The target was the addiction module toxin RelE from Pseudomonadota.

Target sequence: MRVLFRPEARAELLDAQAWYEAQAVGLGLEFARAFDAALQSACRNPDGFAEVEEGCRRVVLRRFPYSLYDRVAGGTLWVLAVFHHRRPPSARQGRG

Starting minibinder sequence: GKSEEEARRIVERLMALGPLAFRRAFKRLARRFLRRHPDADPRIRRLAREAIEYIDGILDRSADDPEGIEQFYLAHKDLFRDIALRVLLAE

All structures and binding effects described here were computed, and would need confirming by experiment.

## Round 1: E67D and L79F

Binder E67 formed a salt bridge with target R2 and touched L4, while binder L79 rested against target G28 and L29. The E67D/L79F form was predicted to grip the target less tightly, so the starting design remained the baseline. The variant could not be placed reliably, leaving each mutation's role unclear.

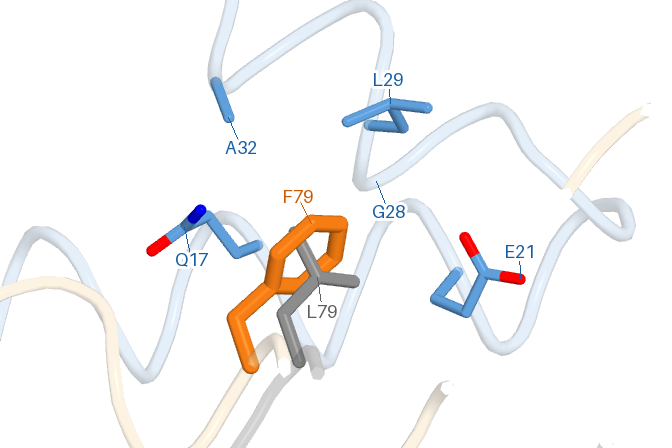
L79F, with the old side chain gray, the new one orange, and target Q17, E21, G28, L29 and A32 blue. Each close-up shows one of several predicted models, with close polar atoms joined by dashes; only those that persist from model to model count as bonds in the text.

## Round 2: D82T

Binder D82, on helix 4, lay near another negative charge, target E21. With D82T, the binder was expected to bind far better, and this became the baseline. T82 only grazed E21, but binder L79 gained contact with target Q17 and E21, and the backbone of binder A75 took over from H76 in hydrogen bonding to Q17. Removing the repulsion probably let the helix settle against the target.

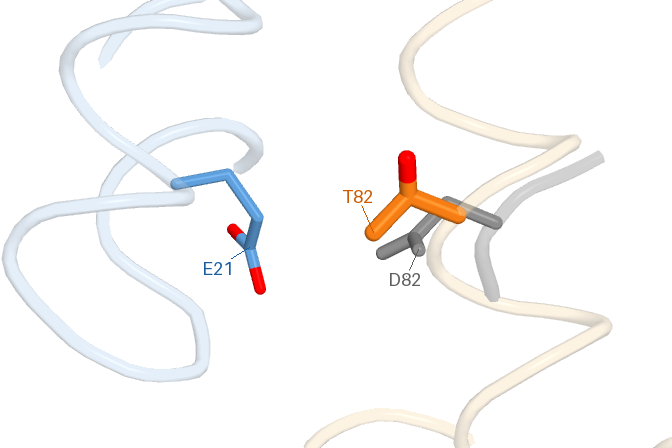
D82T beside target E21.

## Round 3: I58M

Binder I58, on helix 3, only brushed target D36. For I58M, predicted binding was weaker than the baseline's. Methionine touched D36 just as lightly, and binder I44 and L47 gained contact with target V25. These contacts did not explain the decline.

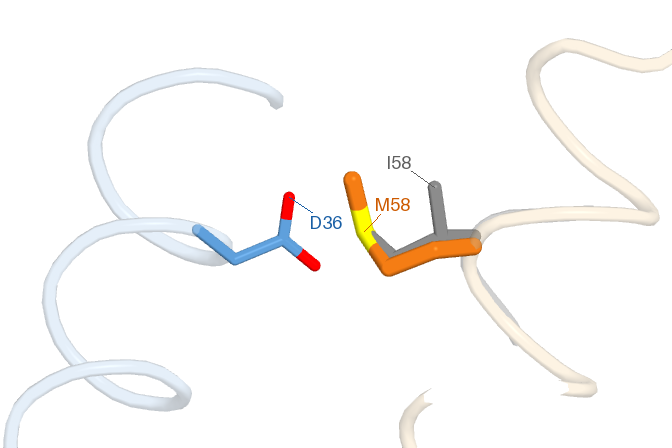
I58M beside target D36.

## Round 4: L88A

Binder L88, late in helix 4, had no lasting contact with the target. Relative to the baseline, L88A gave an about equivalent binder in the prediction, and it was not kept. Alanine made no steady contact either, suggesting that this position contributed little to recognition.

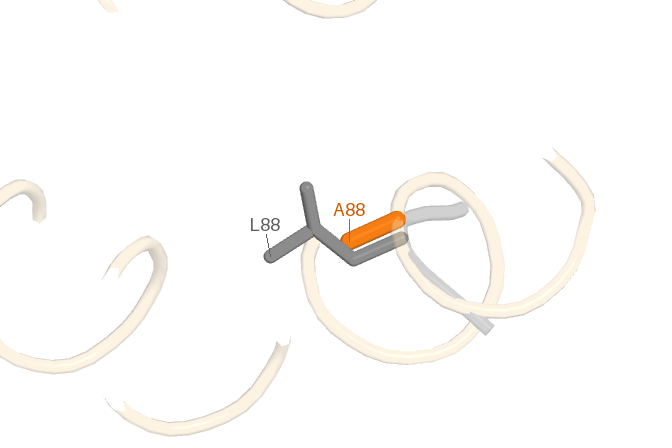
L88A, with no target residue near enough to draw.

## Round 5: A75M and H76Y

Binder A75 lay against target F5 and bonded through its backbone to Q17, while binder H76 skimmed target L14, Q17 and A32. According to the model, A75M with H76Y likely diminished binding greatly. M75 added target L13 and Y76 leaned on Q17 and A32, but binder D78 lost target L14, and binder L79 lost Q17. Two larger side chains may have propped the helix away from the surface.

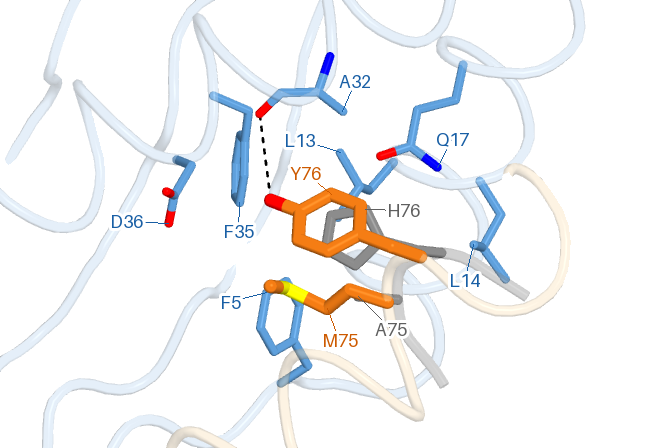
A75M and H76Y among target F5, L13, L14, Q17 and A32.

## Round 6: I58L

I58L replaced the binder isoleucine that grazed target D36 with its isomer. The calculation indicated that binding would probably be compromised. Contact with D36 stayed marginal, and binder I44 met target V25. Since methionine also fell short, isoleucine's β-branched shape may have suited the binder's own packing.

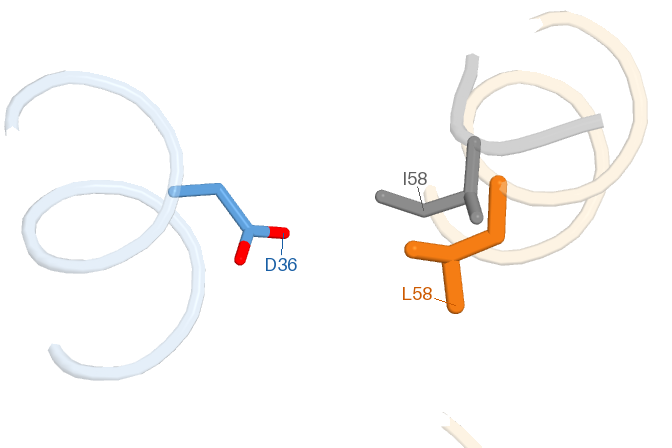
I58L beside target D36.

## Round 7: H76S and R86V

Binder H76 lightly touched target L14, Q17 and A32, while binder R86 held target E21 by a salt bridge and a hydrogen bond to its backbone. The H76S/R86V form was computed to grip far less tightly. No dependable pose emerged. Valine could not supply arginine's charge, a plausible cost, though neither mutation was tested alone.

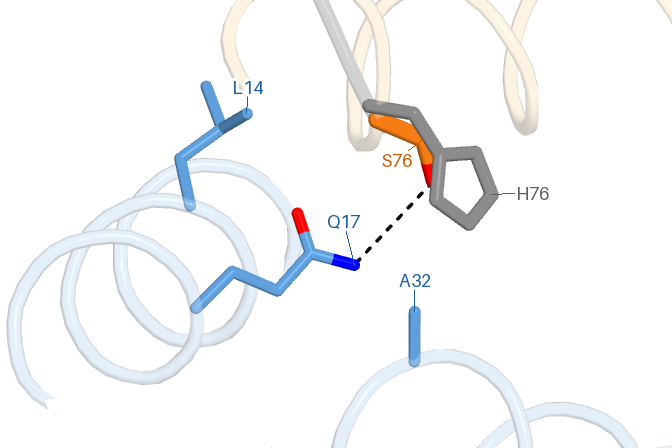
H76S with target L14, Q17 and A32.

## Round 8: A75S

A75S added a hydroxyl to the binder alanine that contacted target F5 and Q17. With this mutation, the binder was predicted to bind far worse. S75 kept no steady contact, and the salt bridge from binder E53 to target R33 also disappeared. A polar group was probably costly to bury beside the phenyl ring of F5.

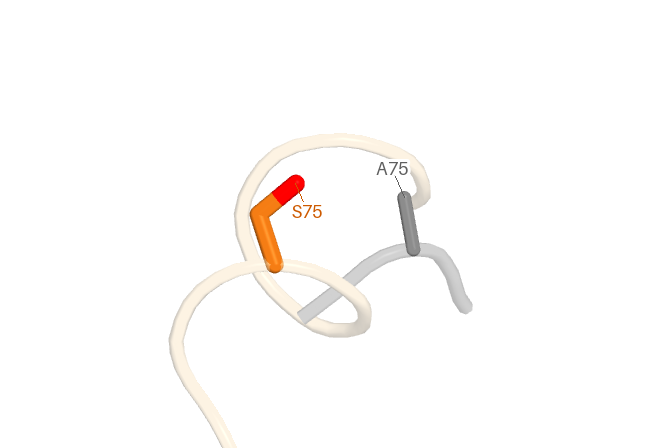
A75S, with the old binder laid onto the new pose and no target residue near enough to draw.

## Round 9: E67D and L74V

Binder E67 paired with target R2, and binder L74 brushed target R10 and L14. For the E67D/L74V variant, expected binding was much weaker than the baseline's. D67 preserved the salt bridge and V74 lay against R10, but binder D78 lost target L14. The shorter side chains may have shifted helix 4, though their effects could not be separated.

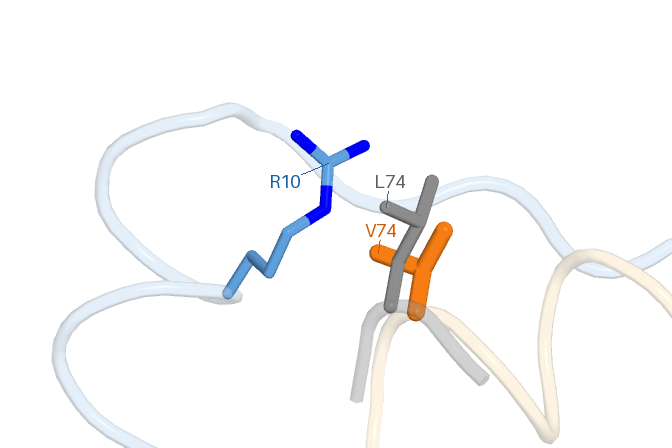
L74V beside target R10.

## Round 10: Y54N and A75M

Binder Y54 spanned target L29, A32, R33 and D36 and hydrogen bonded to the A32 backbone, while binder A75 met target F5 and Q17. Relative to the baseline, Y54N with A75M made a far poorer predicted binder. The complex had no reliable arrangement. Losing the broad ring, crowding position 75, or both could have been responsible.

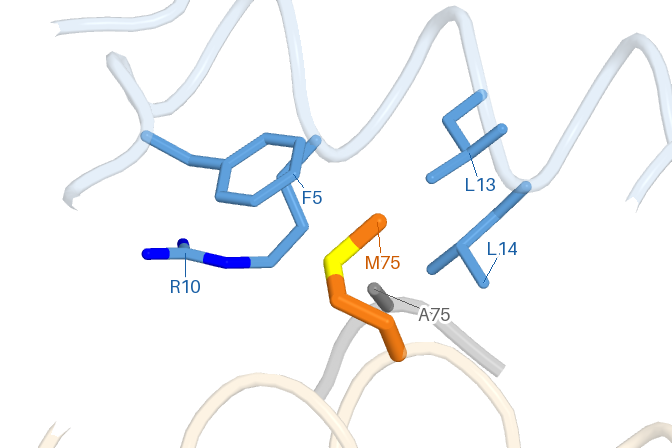
A75M with target F5, R10, L13 and L14.

## Round 11: L79Q

Binder L79 nestled among target Q17, E21, G28 and L29. By the model's estimate, L79Q likely reduced binding sharply. The variant's placement was uncertain, so its contacts could not be read. Glycine leaves room for a neighbouring side chain, and the patch around G28 probably favored leucine's nonpolar tip over an amide needing hydrogen bond partners.

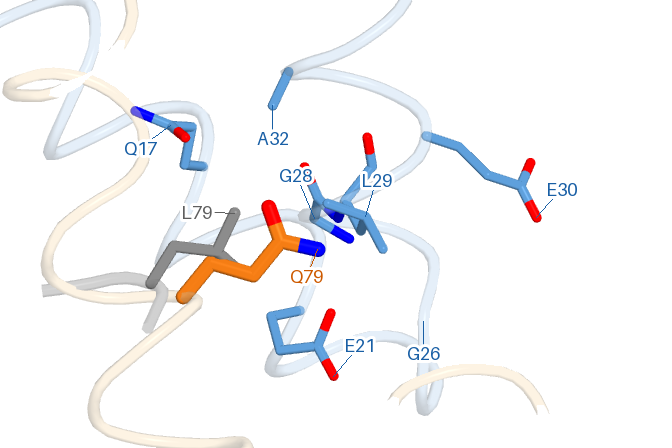
L79Q laid onto the earlier design's pose, with target Q17, E21, G28 and L29 among the residues drawn.

## Round 12: Y54R

Y54R replaced the binder ring that covered target L29, A32, R33 and D36. Binding, as modelled, would probably be severely compromised. R54 formed a salt bridge with D36 but lost both the R33 contact and the hydrogen bond to A32. The new charge pair apparently could not repay those losses, and the positive R33 may have repelled it.

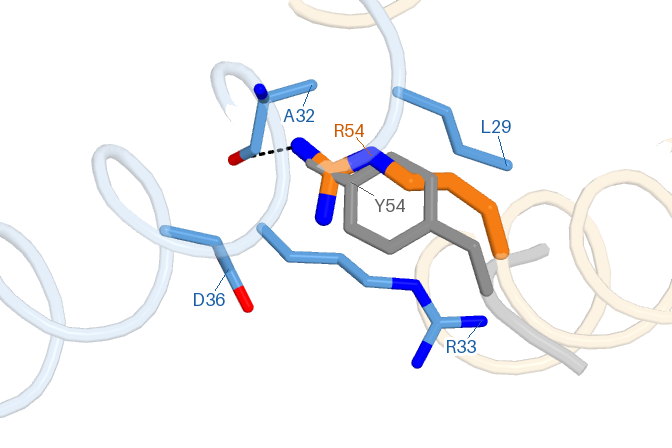
Y54R with target L29, A32, R33 and D36.

## Round 13: L47Q and Q71W

Binder L47 touched target L29, and binder Q71 lay along target L4 and F5. The L47Q/Q71W form was predicted to hold the target far less tightly. Q47 left L29 to touch target G26 and hydrogen bond to E21, while W71 kept only F5. Binder A75 also lost its bond to target Q17, suggesting that the pair disturbed the seating of the helices.

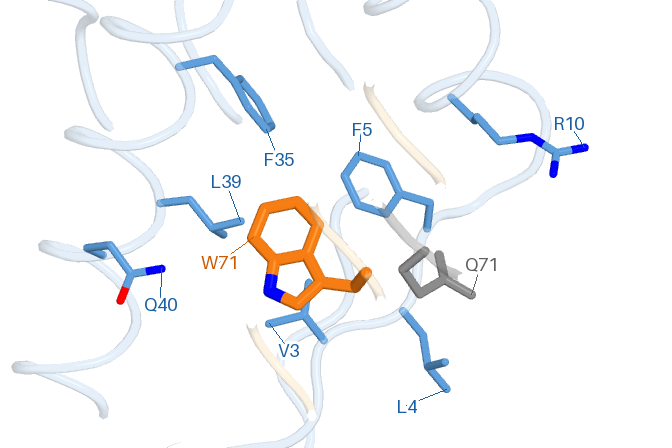
Q71W with target V3, L4, F5, R10, F35, L39 and Q40.

## Round 14: Q71W

Q71W alone replaced the binder glutamine beside target strand residues L4 and F5. With this change, the binder was expected to bind far worse. Tryptophan reached target V3, F5, F35 and L39 but gave up L4, and binder D78 lost target L14. Despite its wider reach, the indole probably fitted beside the strand less well than a slim, polar glutamine.

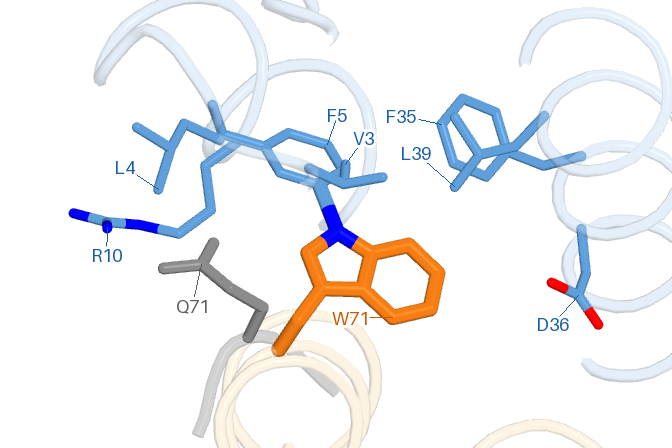
Q71W with target V3, L4, F5, R10, F35, D36 and L39.

## Round 15: F72M and L88A

Neither binder F72 nor L88 steadily touched the target in the baseline, although F72 had met target D36 and L39 in the starting design. For the F72M/L88A variant, predicted binding was stronger, and both mutations joined D82T in the baseline. M72 fitted against target F5 and L39, binder D65 gained a salt bridge with target R2, and A88 stayed out of contact. As L88A alone had been neutral, the gain probably came from flexible methionine adapting to this hydrophobic patch.

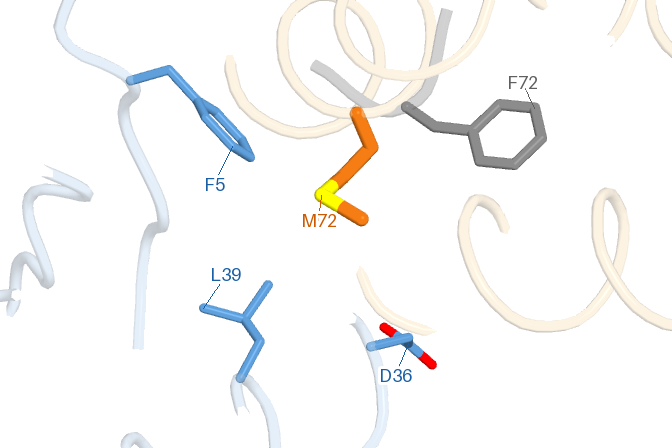
F72M with target F5, D36 and L39.

## Round 16: L74F

Binder L74 still only skimmed target R10 and L14. Relative to the new baseline, L74F made a poorer binder in the calculation. The ring touched those residues no more firmly, while binder M72 lost target F5 and binder D65 lost target R2. The added bulk may have unsettled the start of helix 4.

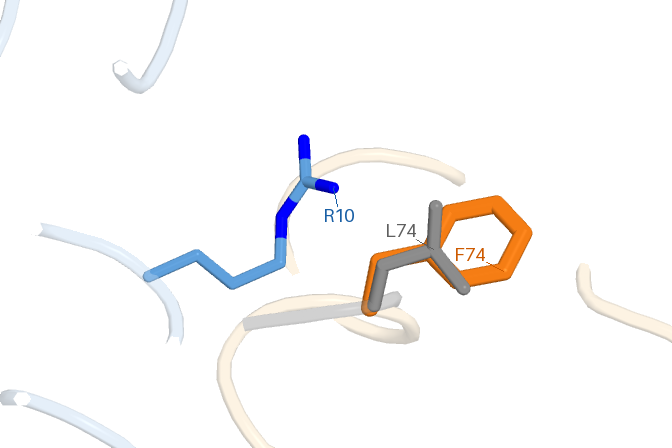
L74F beside target R10.

## Round 17: L74I

L74I moved the branch point of the same binder side chain, near target R10 and L14. The model suggested that this likely diminished binding greatly. I74 pressed against R10, but binder Q71 lost its hydrogen bond to the target F5 backbone, and binder D65 lost target R2. β-Branching, generally less favorable in helices, may have altered the local geometry.

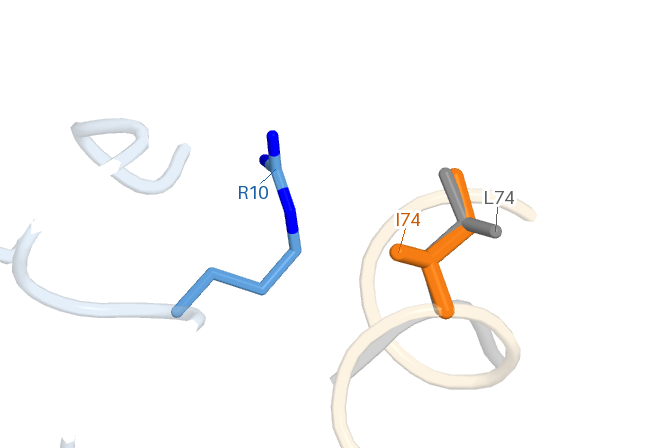
L74I beside target R10.

## Round 18: L47V and L79T

Binder L47 and L79 both touched target L29, with L79 also meeting target Q17, E21 and G28. With L47V and L79T, the prediction was that binding would probably be badly impaired. V47 kept L29 and added target G26. T79 kept L29 and hydrogen bonded to Q17, but lost E21 and G28. Threonine was perhaps too short to cover this patch, although L47V may have contributed.

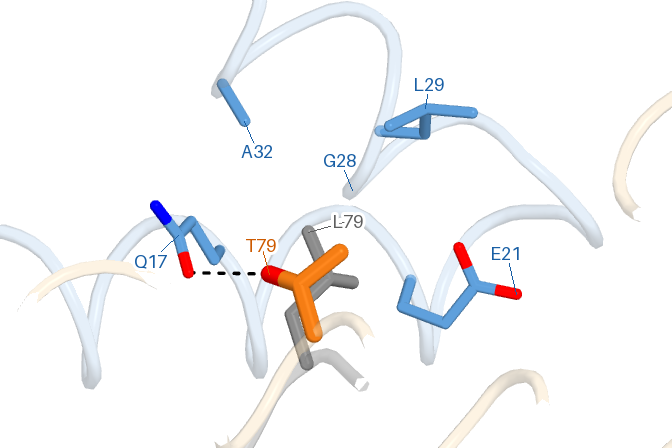
L79T with target Q17, E21, G28, L29 and A32.

## The resulting design

The best design carried F72M, D82T and L88A, and was predicted to bind far better than the start.

Final sequence: GKSEEEARRIVERLMALGPLAFRRAFKRLARRFLRRHPDADPRIRRLAREAIEYIDGILDRSADDPEGIEQMYLAHKDLFRTIALRVALAE

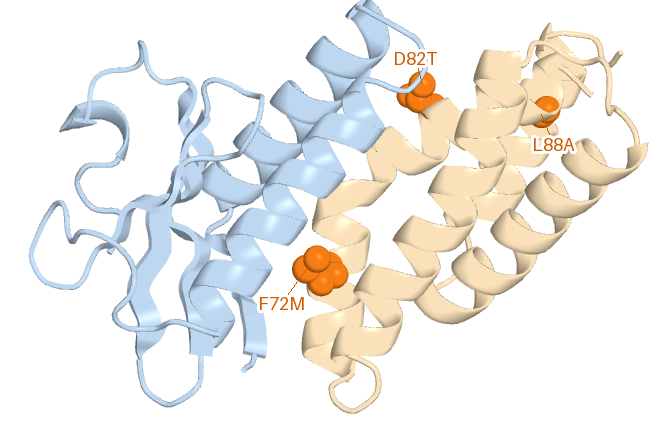
The final complex, with the target pale blue, the binder pale orange, and the side chains changed by F72M, D82T and L88A as orange spheres.

The predictions favored a closely fitted, largely nonpolar centre on binder helices 3 and 4. It comprised tyrosine at 54 across target L29, A32, R33 and D36, leucine at 79 over target G28 and L29, small alanine at 75 against target F5, and flexible methionine at 72 against target F5 and L39. Polar contacts surrounded this centre. Binder Q71 bonded to the target strand, binder D65 and E67 paired with target R2, binder E50 and E53 with target R33, and binder R61 and R86 with target D36 and E21, respectively.

The predictions also preferred isoleucine at binder position 58 and leucine at 74, despite their slight contact with the target. They disfavored a negative charge at 82 facing target E21, arginine at 54, tryptophan at 71, and polar side chains at 75 or 79.